Scientist: The target is an NlpC/P60 family protein from Bacteroidales, and the binder is a 64-residue minibinder. Here are the two sequences.

Target sequence: MINDLLAEAQKHIGKRYVHGTHGPNTFDCSGFTSYVYKQFGYNLSPGSRIQYTQGTPVSRNELRKGDLVFFTSRSSGKNVGHVGIVWEADNEKGTFKFIHASIRGVRISNFEGYYVPRYIGAKRIINK

Starting binder sequence: QSEEEMMERYEERKARFDAEDGPISKRFIAMLKNAKSKKERNRIMRAADKAIRALKRKVLEEYQ

The two are predicted to dock like this:
Amino acid sequence: MINDLLAEAQKHIGKRYVHGTHGPNTFDCSGFTSYVYKQFGYNLSPGSRIQYTQGTPVSRNELRKGDLVFFTSRSSGKNVGHVGIVWEADNEKGTFKFIHASIRGVRISNFEGYYVPRYIGAKRIINK
Amino acid sequence: QSEEEMMERYEERKARFDAEDGPISKRFIAMLKNAKSKKERNRIMRAADKAIRALKRKVLEEYQ
Repeated sequence: MINDLLAEAQKHIGKRYVHGTHGPNTFDCSGFTSYVYKQFGYNLSPGSRIQYTQGTPVSRNELRKGDLVFFTSRSSGKNVGHVGIVWEADNEKGTFKFIHASIRGVRISNFEGYYVPRYIGAKRIINK
Repeated sequence: QSEEEMMERYEERKARFDAEDGPISKRFIAMLKNAKSKKERNRIMRAADKAIRALKRKVLEEYQ
């Protein structure tokens, strides 16, 4: 199921970011995660702050593909402002890649640079 | 439109959403913490969904 979920997410790579949209043509960050998970029968909030209340907490060093990862954004202060789906995790190195609707479109990004100081936490939706 | 203008529009819209979403989401998060059953939690989640979608629609229409 997780591999199929990531394959669904991958189909949308390159689609534009439009705030307030939930697919299939354009997405915002929480619109993307909610759309992908909905195709597999999981209902996520359209808001990233509320999405952070769903699923079970996952430690930074226990990430798995499919987990939701949450970050602050420039305008959210210390609160959740962005969300993506773990694409690949290397827990020994403490790195991961995530697929998300960024302002540059749906893409796979490395956990580095801008995202590192903004990391808030992770949640596991499937295999609660 | 330049990349700078696109970024500024994104940040403005995001800030507009976050300003109103802050109180809304804070209230629903508090209600979720106090929920005592799955049924109550689901009802709160549906109400939150409705409120968040309405805010997103409002902001989207302002910046159409």

Which part of the target does the binder face?

Colleague: Mostly loops: Arg16 to Thr21, Ser45 to Gly47, Ser73 to Ser76, and Ile103 with Arg104. Asp28 adds a negative charge, and helical residues Ser30, Arg49, Ile50 and Thr53 complete most of the site. The binder meets it with two helices. Everything said here about structure and binding is computed, not measured.

Scientist: Start with Lys56 on the binder's second helix. Can you tell me whether binding to the target gets worse or better with K56R?

Colleague: Lys56 packs on the target's Gly20, forms a salt bridge with Asp28, and hydrogen-bonds to His22, Ser30 and the backbone of Pro46. With arginine, binding most likely gets much worse, so the parent sequence stays. Arg56 keeps the Asp28 and Pro46 links and gains one to the backbone of Thr21, but loses those to His22 and Ser30. Positive charge alone seems insufficient; the larger arginine may suit this polar spot less well.

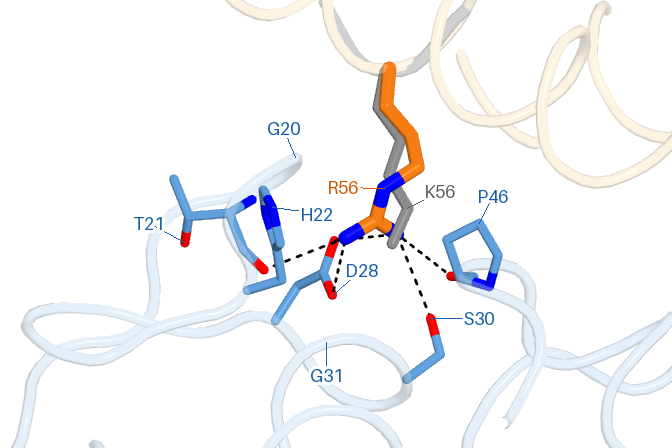
K56R, with the old side chain in gray, the new one in orange and target residues including Gly20, Asp28, Ser30 and Pro46 in blue. Each close-up shows one of several predicted models, with close polar atoms joined by dashes; only those that persist from model to model count as bonds in the text.

Scientist: How would binding shift if the binder took on D18E/D21Q/M45L?

Colleague: In the parent sequence, Asp18 hydrogen-bonds to the target's Ser75 and also touches Ser76, Asp21 only comes near Arg49, and Met45 packs on Ile50 and Gln54. Predicted binding would weaken, so this candidate is dropped. Glu18 gains a salt bridge with Arg49 and Gln21 packs on that residue, but Leu45 keeps only Gln54, and the binder's Ile29 also loses Ile50. Less nonpolar contact at Ile50 may contribute, though the three edits can't be separated here.

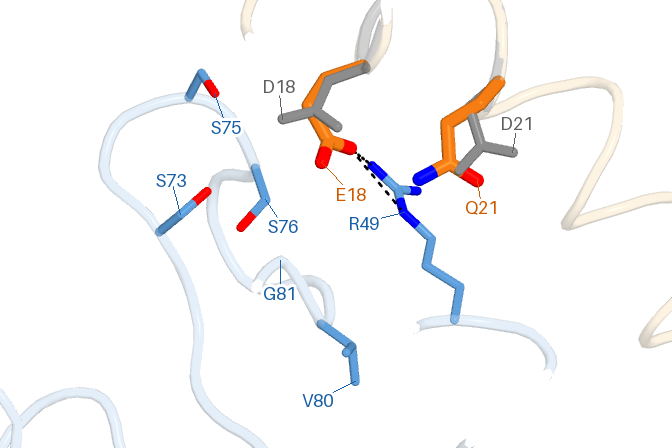
D18E and D21Q, drawn with target residues including Arg49, Ser73, Ser75 and Ser76.

Scientist: Next is R13A/F17E/D21E. Arg13 and Phe17 both pack on the target's His19, and Asp21 sits near Arg49. Is this an improvement or a regression over the parent sequence?

Colleague: A regression, and a large one by prediction; the parent sequence is kept. Ala13 still touches His19, Glu17 packs on it and hydrogen-bonds to it, and Glu21 makes only slight contact with Gly47 and Ser48. Elsewhere, Lys14 loses Ser73 and Lys56 loses His22. Replacing an aromatic ring with a charged side chain at position 17 may be part of the cost, but no single edit can be blamed.

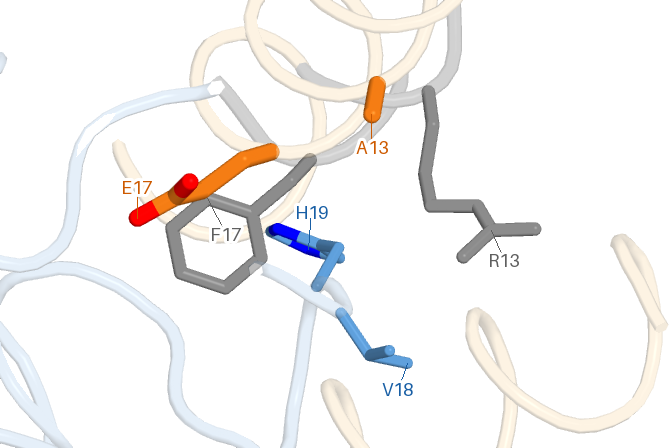
F17E and R13A, drawn with the target's Val18 and His19.

Scientist: Does E3Q/D21Q/L60S make this a better binder? Glu3 forms a salt bridge with the target's Arg104, while Asp21 lies near Arg49 and Leu60 near Val18 and His19.

Colleague: No, a worse one, as modelled, and the parent sequence is unchanged. Gln3 is left with a slight contact to Arg104, and Gln21 adds nothing. Ser60 gains a hydrogen bond to the backbone of His19, while Ile29 loses its packing on Ile50. Losing the charge pair at Arg104 is one possible contributor among three edits.

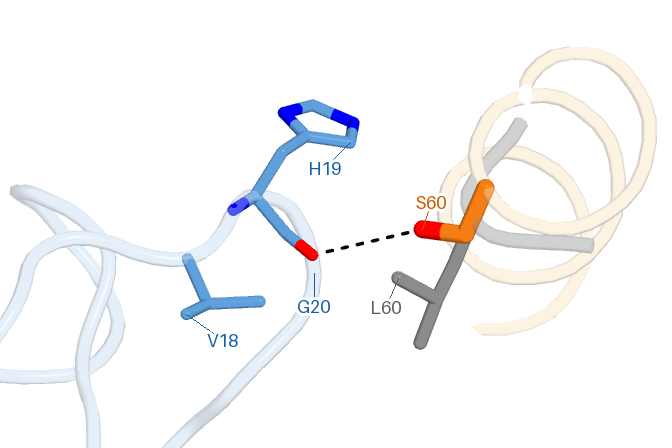
L60S, drawn with the target's Val18, His19 and Gly20.

Scientist: Now F17L/L32P/R41Q. Phe17 packs on the target's His19, Leu32 packs on Thr53, and Arg41 hydrogen-bonds to the backbone of Thr53. Does this variant bind more tightly than the parent sequence does?

Colleague: No, far less tightly, according to the prediction, so it isn't carried forward. The model no longer places the binder reliably, so none of the three new residues has contacts worth reading. Proline tends to break helices, and position 32 lies in the first one, so L32P is a likely contributor, though not an isolated one.

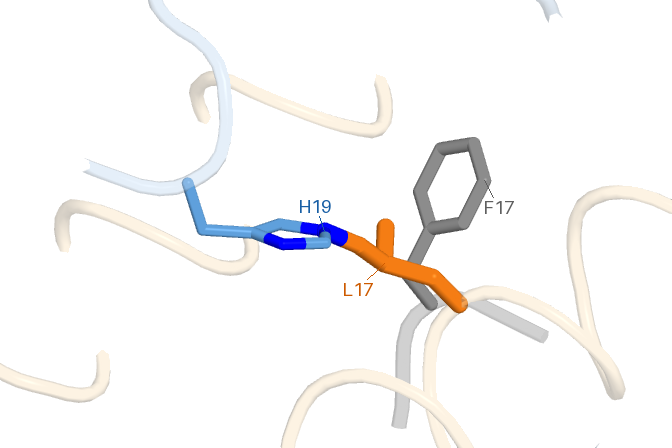
F17L, drawn with the target's His19.

Scientist: Gain, loss or no change from V59T? Val59 packs on the target's His19.

Colleague: No real change is predicted, and the parent sequence stays. Thr59 swaps that packing for a hydrogen bond to His19. The two side chains are similar in size, so the trade may simply balance out.

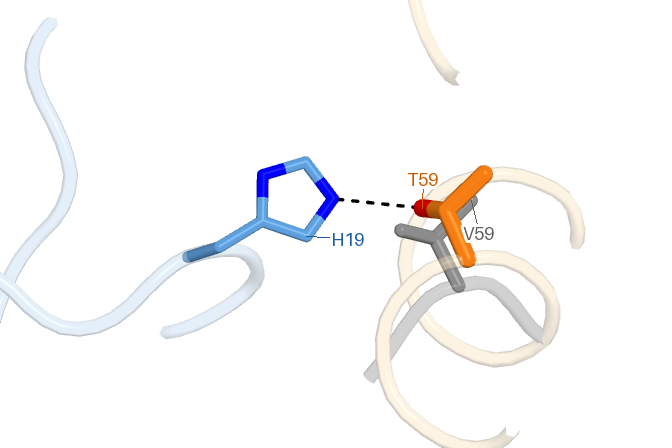
V59T, drawn with the target's His19.

Scientist: Back to Lys56, which holds Asp28 and its polar neighbors. Does binding get worse or better with K56A?

Colleague: Much worse, most likely, and the edit is rejected. Ala56 touches only the target's Gly20. The salt bridge and all the hydrogen bonds from this position vanish, and contacts by Lys14, Leu32 and Arg41 are lost too. Alanine has no charge to offer Asp28, which probably accounts for much of the loss.

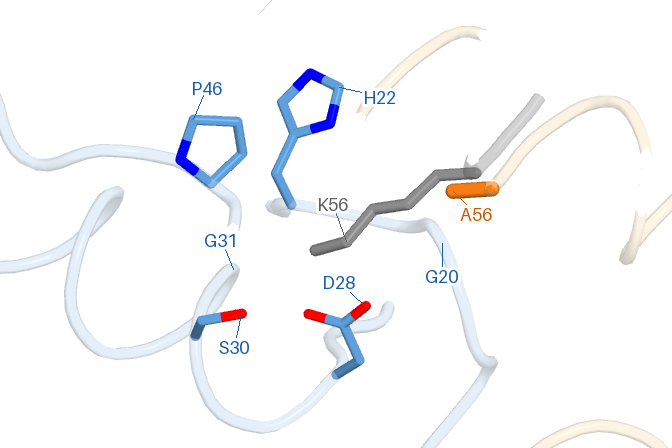
K56A, drawn with target residues including Gly20, His22, Asp28, Ser30 and Pro46.

Scientist: How would binding shift with R13Y/M45I/D49I? Arg13 packs on the target's His19, Met45 on Ile50 and Gln54, and Asp49 on Pro46.

Colleague: It would likely weaken a great deal, so the parent sequence remains. Tyr13 still packs on His19 and Ile49 on Pro46, but Ile45 keeps only Gln54. Other residues shift: Phe28 gains Ile50, while Lys14 loses Ser73 and Phe17 loses His19. Gains and losses are mixed, and the contacts don't explain so large a drop.

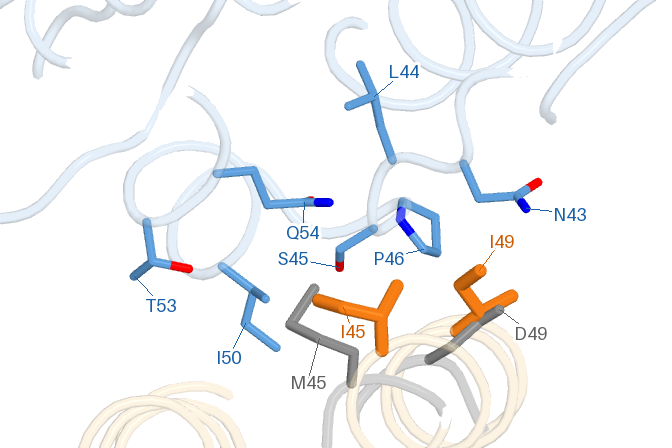
M45I and D49I, drawn with target residues including Ser45, Pro46, Ile50 and Gln54.

Scientist: Is K14E/F17M/D18M an improvement or a regression? Lys14 hydrogen-bonds to the target's Ser73 and to the backbone of Gly81, Phe17 packs on His19, and Asp18 hydrogen-bonds to Ser75 and packs on Ser75 and Ser76.

Colleague: A severe regression, by prediction; nothing is carried forward. Glu14 packs on His19 but loses both hydrogen bonds, Met17 has no lasting contact, and Met18 keeps only its packing on the two serines. Reversing the charge at 14 and removing it at 18 may both hurt, but their shares are unknown.

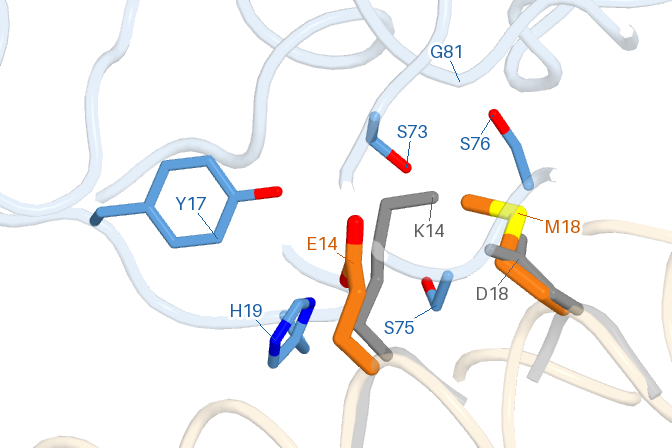
K14E and D18M, drawn with target residues including His19, Ser73, Ser75 and Gly81.

Scientist: Does A15W/R53W/K56N make it a better binder? Ala15 barely reaches the target's Ser75, Arg53 packs on Pro46, and Lys56 has its usual links to Asp28 and the polar residues nearby.

Colleague: No, a far worse one, as computed, and the parent sequence holds. Trp15 packs on Ser75 and Trp53 on His22 and Pro46, yet Asn56 keeps only Gly20. Losing the positive charge opposite Asp28 is a likely contributor, since K56A alone is also predicted to be very costly. What the tryptophans do by themselves remains unknown.

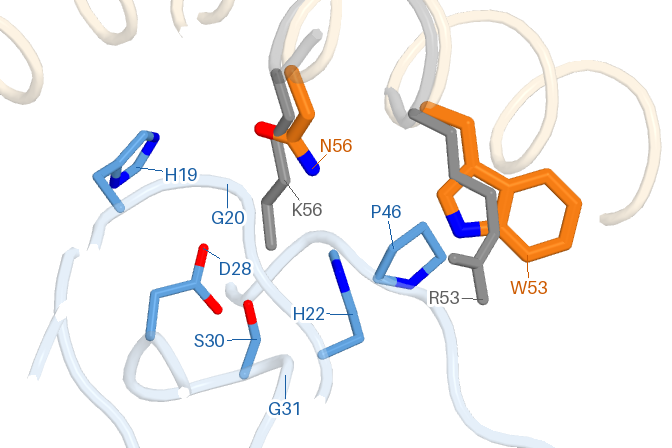
K56N and R53W, drawn with target residues including Gly20, His22, Asp28 and Pro46.

Scientist: Does the G22A variant bind more tightly than the parent sequence? Gly22 only grazes the target's Arg49.

Colleague: No, about as tightly, by prediction, so the parent sequence stays. Ala22 has the same slight contact. One small residue replaces another at the margin of the interface, so little would be expected to change.

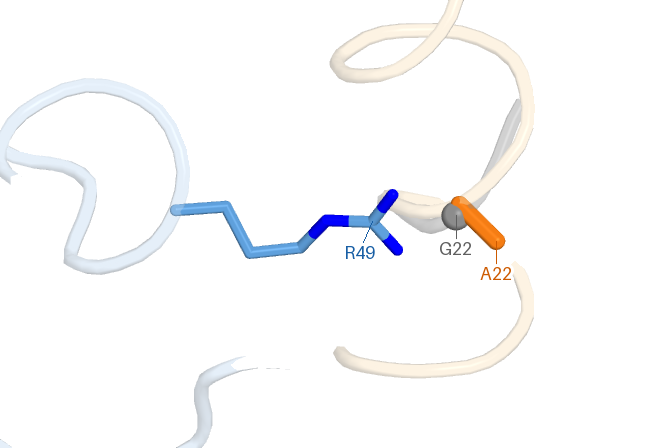
G22A, drawn with the target's Arg49.

Scientist: Gain, loss or no change from I29Y? Ile29 packs on the target's Ile50.

Colleague: A predicted loss, and the edit is not kept. Tyr29 actually touches more: it packs on Arg49, Ile50 and Thr53 and hydrogen-bonds to the backbone of Arg49. The contact list therefore doesn't explain the result; perhaps the larger, more polar side chain suits this spot less well.

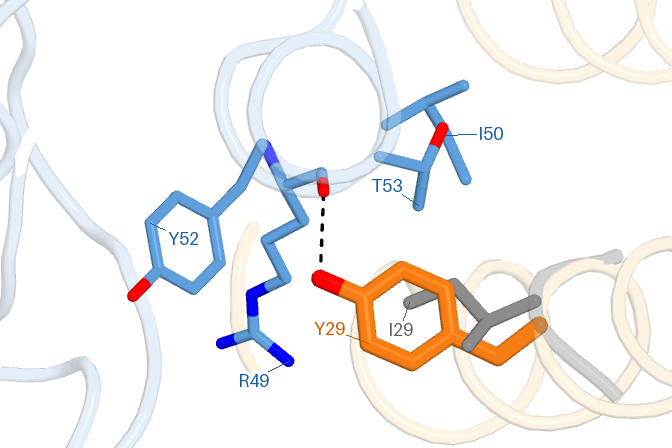
I29Y, drawn with the target's Arg49, Ile50, Tyr52 and Thr53.

Scientist: D18E appeared earlier in a group. On its own, does it make binding worse or better? Asp18 hydrogen-bonds to the target's Ser75 and packs on Ser75 and Ser76.

Colleague: Most likely neither, and the parent sequence is retained. Glu18 still packs on both serines but loses the hydrogen bond, and Lys14 loses Ser73. Keeping the negative charge may be enough here. It also suggests that D18E alone doesn't account for the earlier group's weaker prediction.

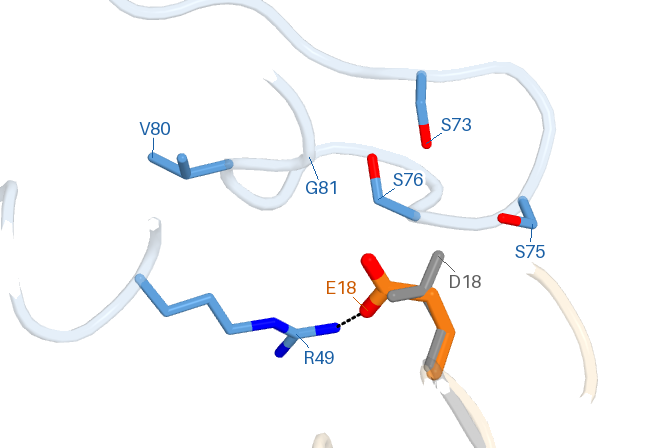
D18E, drawn with target residues including Arg49, Ser73, Ser75 and Ser76.

Scientist: How would binding shift if the binder took on F17I alone? Phe17 packs on the target's His19.

Colleague: It would probably weaken, so phenylalanine stays. Ile17 still packs on His19, and Tyr10 and Lys14 now do too, but Lys14 loses Ser73 and Lys56 loses His22. Isoleucine is nonpolar but not aromatic, so the ring itself may matter beside His19.

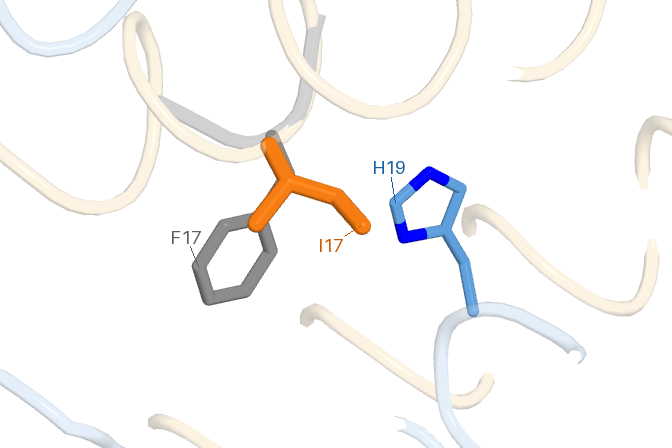
F17I, drawn with the target's His19.

Scientist: Is M6Y/R13A/D49N an improvement or a regression? Met6 has no steady contact, Arg13 packs on the target's His19, and Asp49 packs on Pro46.

Colleague: An improvement, by prediction, and all three edits enter the parent sequence. Tyr6 packs on Arg16 and hydrogen-bonds to the backbone of Tyr17. Asn49 hydrogen-bonds to Ser45 and packs on Ser45 and Pro46, while Ala13 barely meets His19. Some contacts go, including Glu3's salt bridge with Arg104. The new contacts at 6 and 49 may help, but the gain belongs to the group.

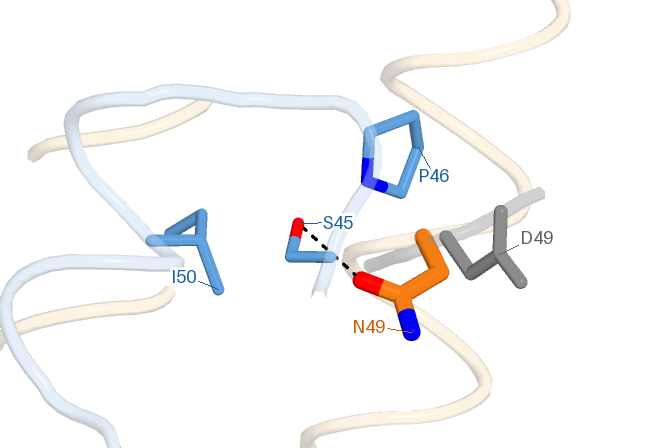
D49N, drawn with the target's Ser45, Pro46 and Ile50.

Scientist: From that new parent sequence, does F17Y/F28Y/R41Y make a better binder? Phe17 packs on the target's His19, Phe28 lies near Ile50, and Arg41 hydrogen-bonds to the backbone of Thr53.

Colleague: No, it's predicted to be no different, so the parent sequence stands. Tyr17 still packs on His19, Tyr28 is still only near Ile50, and Tyr41 trades its hydrogen bond for faint contact with Thr53 and Gln54. Position 17 keeps an aromatic ring, which may be why that edit is tolerated.

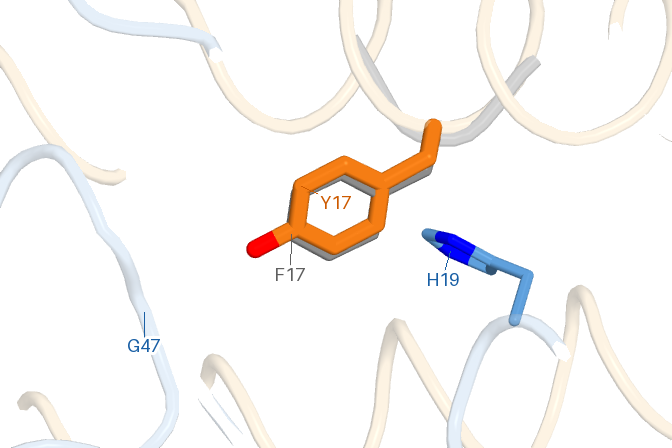
F17Y, drawn with the target's His19 and Gly47.

Scientist: Does the Y10M variant bind more tightly than the parent sequence does? Tyr10 packs on the target's Tyr17.

Colleague: Yes, more tightly, by prediction, and Y10M joins the parent sequence. Met10 packs on Tyr17, Val18 and His19, and Glu11 regains contact with Arg74. As the only edit, it can take the credit; a flexible, nonpolar side chain probably suits this mixed surface.

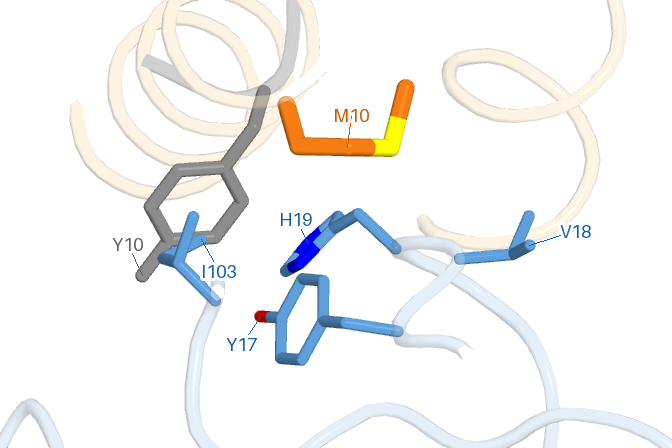
Y10M, drawn with the target's Tyr17, Val18, His19 and Ile103.

Scientist: Gain, loss or no change from I29L? Ile29 now packs on the target's Arg49 and Ile50.

Colleague: No change to speak of is predicted, and isoleucine stays. Leu29 packs on the same two residues, and Arg41 gains a hydrogen bond to Thr53. Leucine and isoleucine match in size and polarity, which fits the even result.

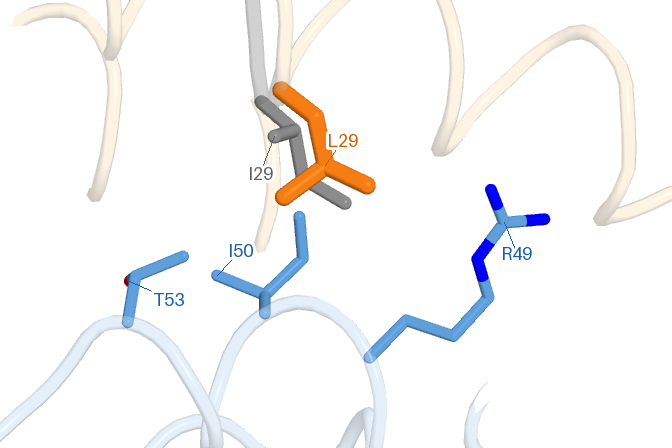
I29L, drawn with the target's Arg49, Ile50 and Thr53.

Scientist: Which design is the overall best, then?

Colleague: The parent sequence carrying M6Y/R13A/D49N and Y10M, predicted to bind far better than the starting binder.

Final binder sequence: QSEEEYMERMEEAKARFDAEDGPISKRFIAMLKNAKSKKERNRIMRAANKAIRALKRKVLEEYQ

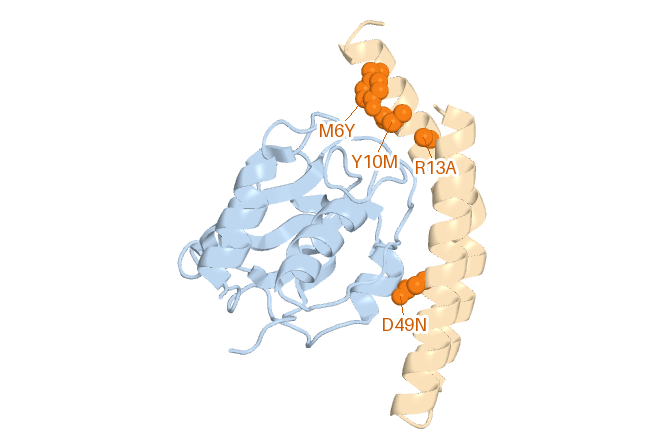
The whole final complex, with the target in pale blue, the binder in pale orange and the side chains that differ from the start as orange spheres.

Scientist: So what does this target want from a binder?

Colleague: The predictions most clearly favor lysine at 56, facing Asp28, Ser30 and the Pro46 backbone; arginine and alanine each cost a lot there. Beside His19, they favor an aromatic residue at 17: isoleucine alone is worse, while tyrosine is tolerated within a group. Methionine at 10 suits Tyr17, Val18 and His19.

At 29, near Arg49 and Ile50, isoleucine or leucine serves and tyrosine doesn't. An acid at 18 suits the Ser75 and Ser76 loop, with aspartate and glutamate about equal. Val59 and Gly22 tolerate the small changes tried.

Other lessons are less certain. Tyr6, Ala13 and Asn49 are favored together, with their shares unresolved. Keeping Lys14 for the Gly81 backbone and Met45 for Ile50 looks prudent, though both were changed only within groups. It also seems wise to avoid proline inside the first helix. And a longer contact list is no guarantee: I29Y touches more of the target and is still predicted to bind less well.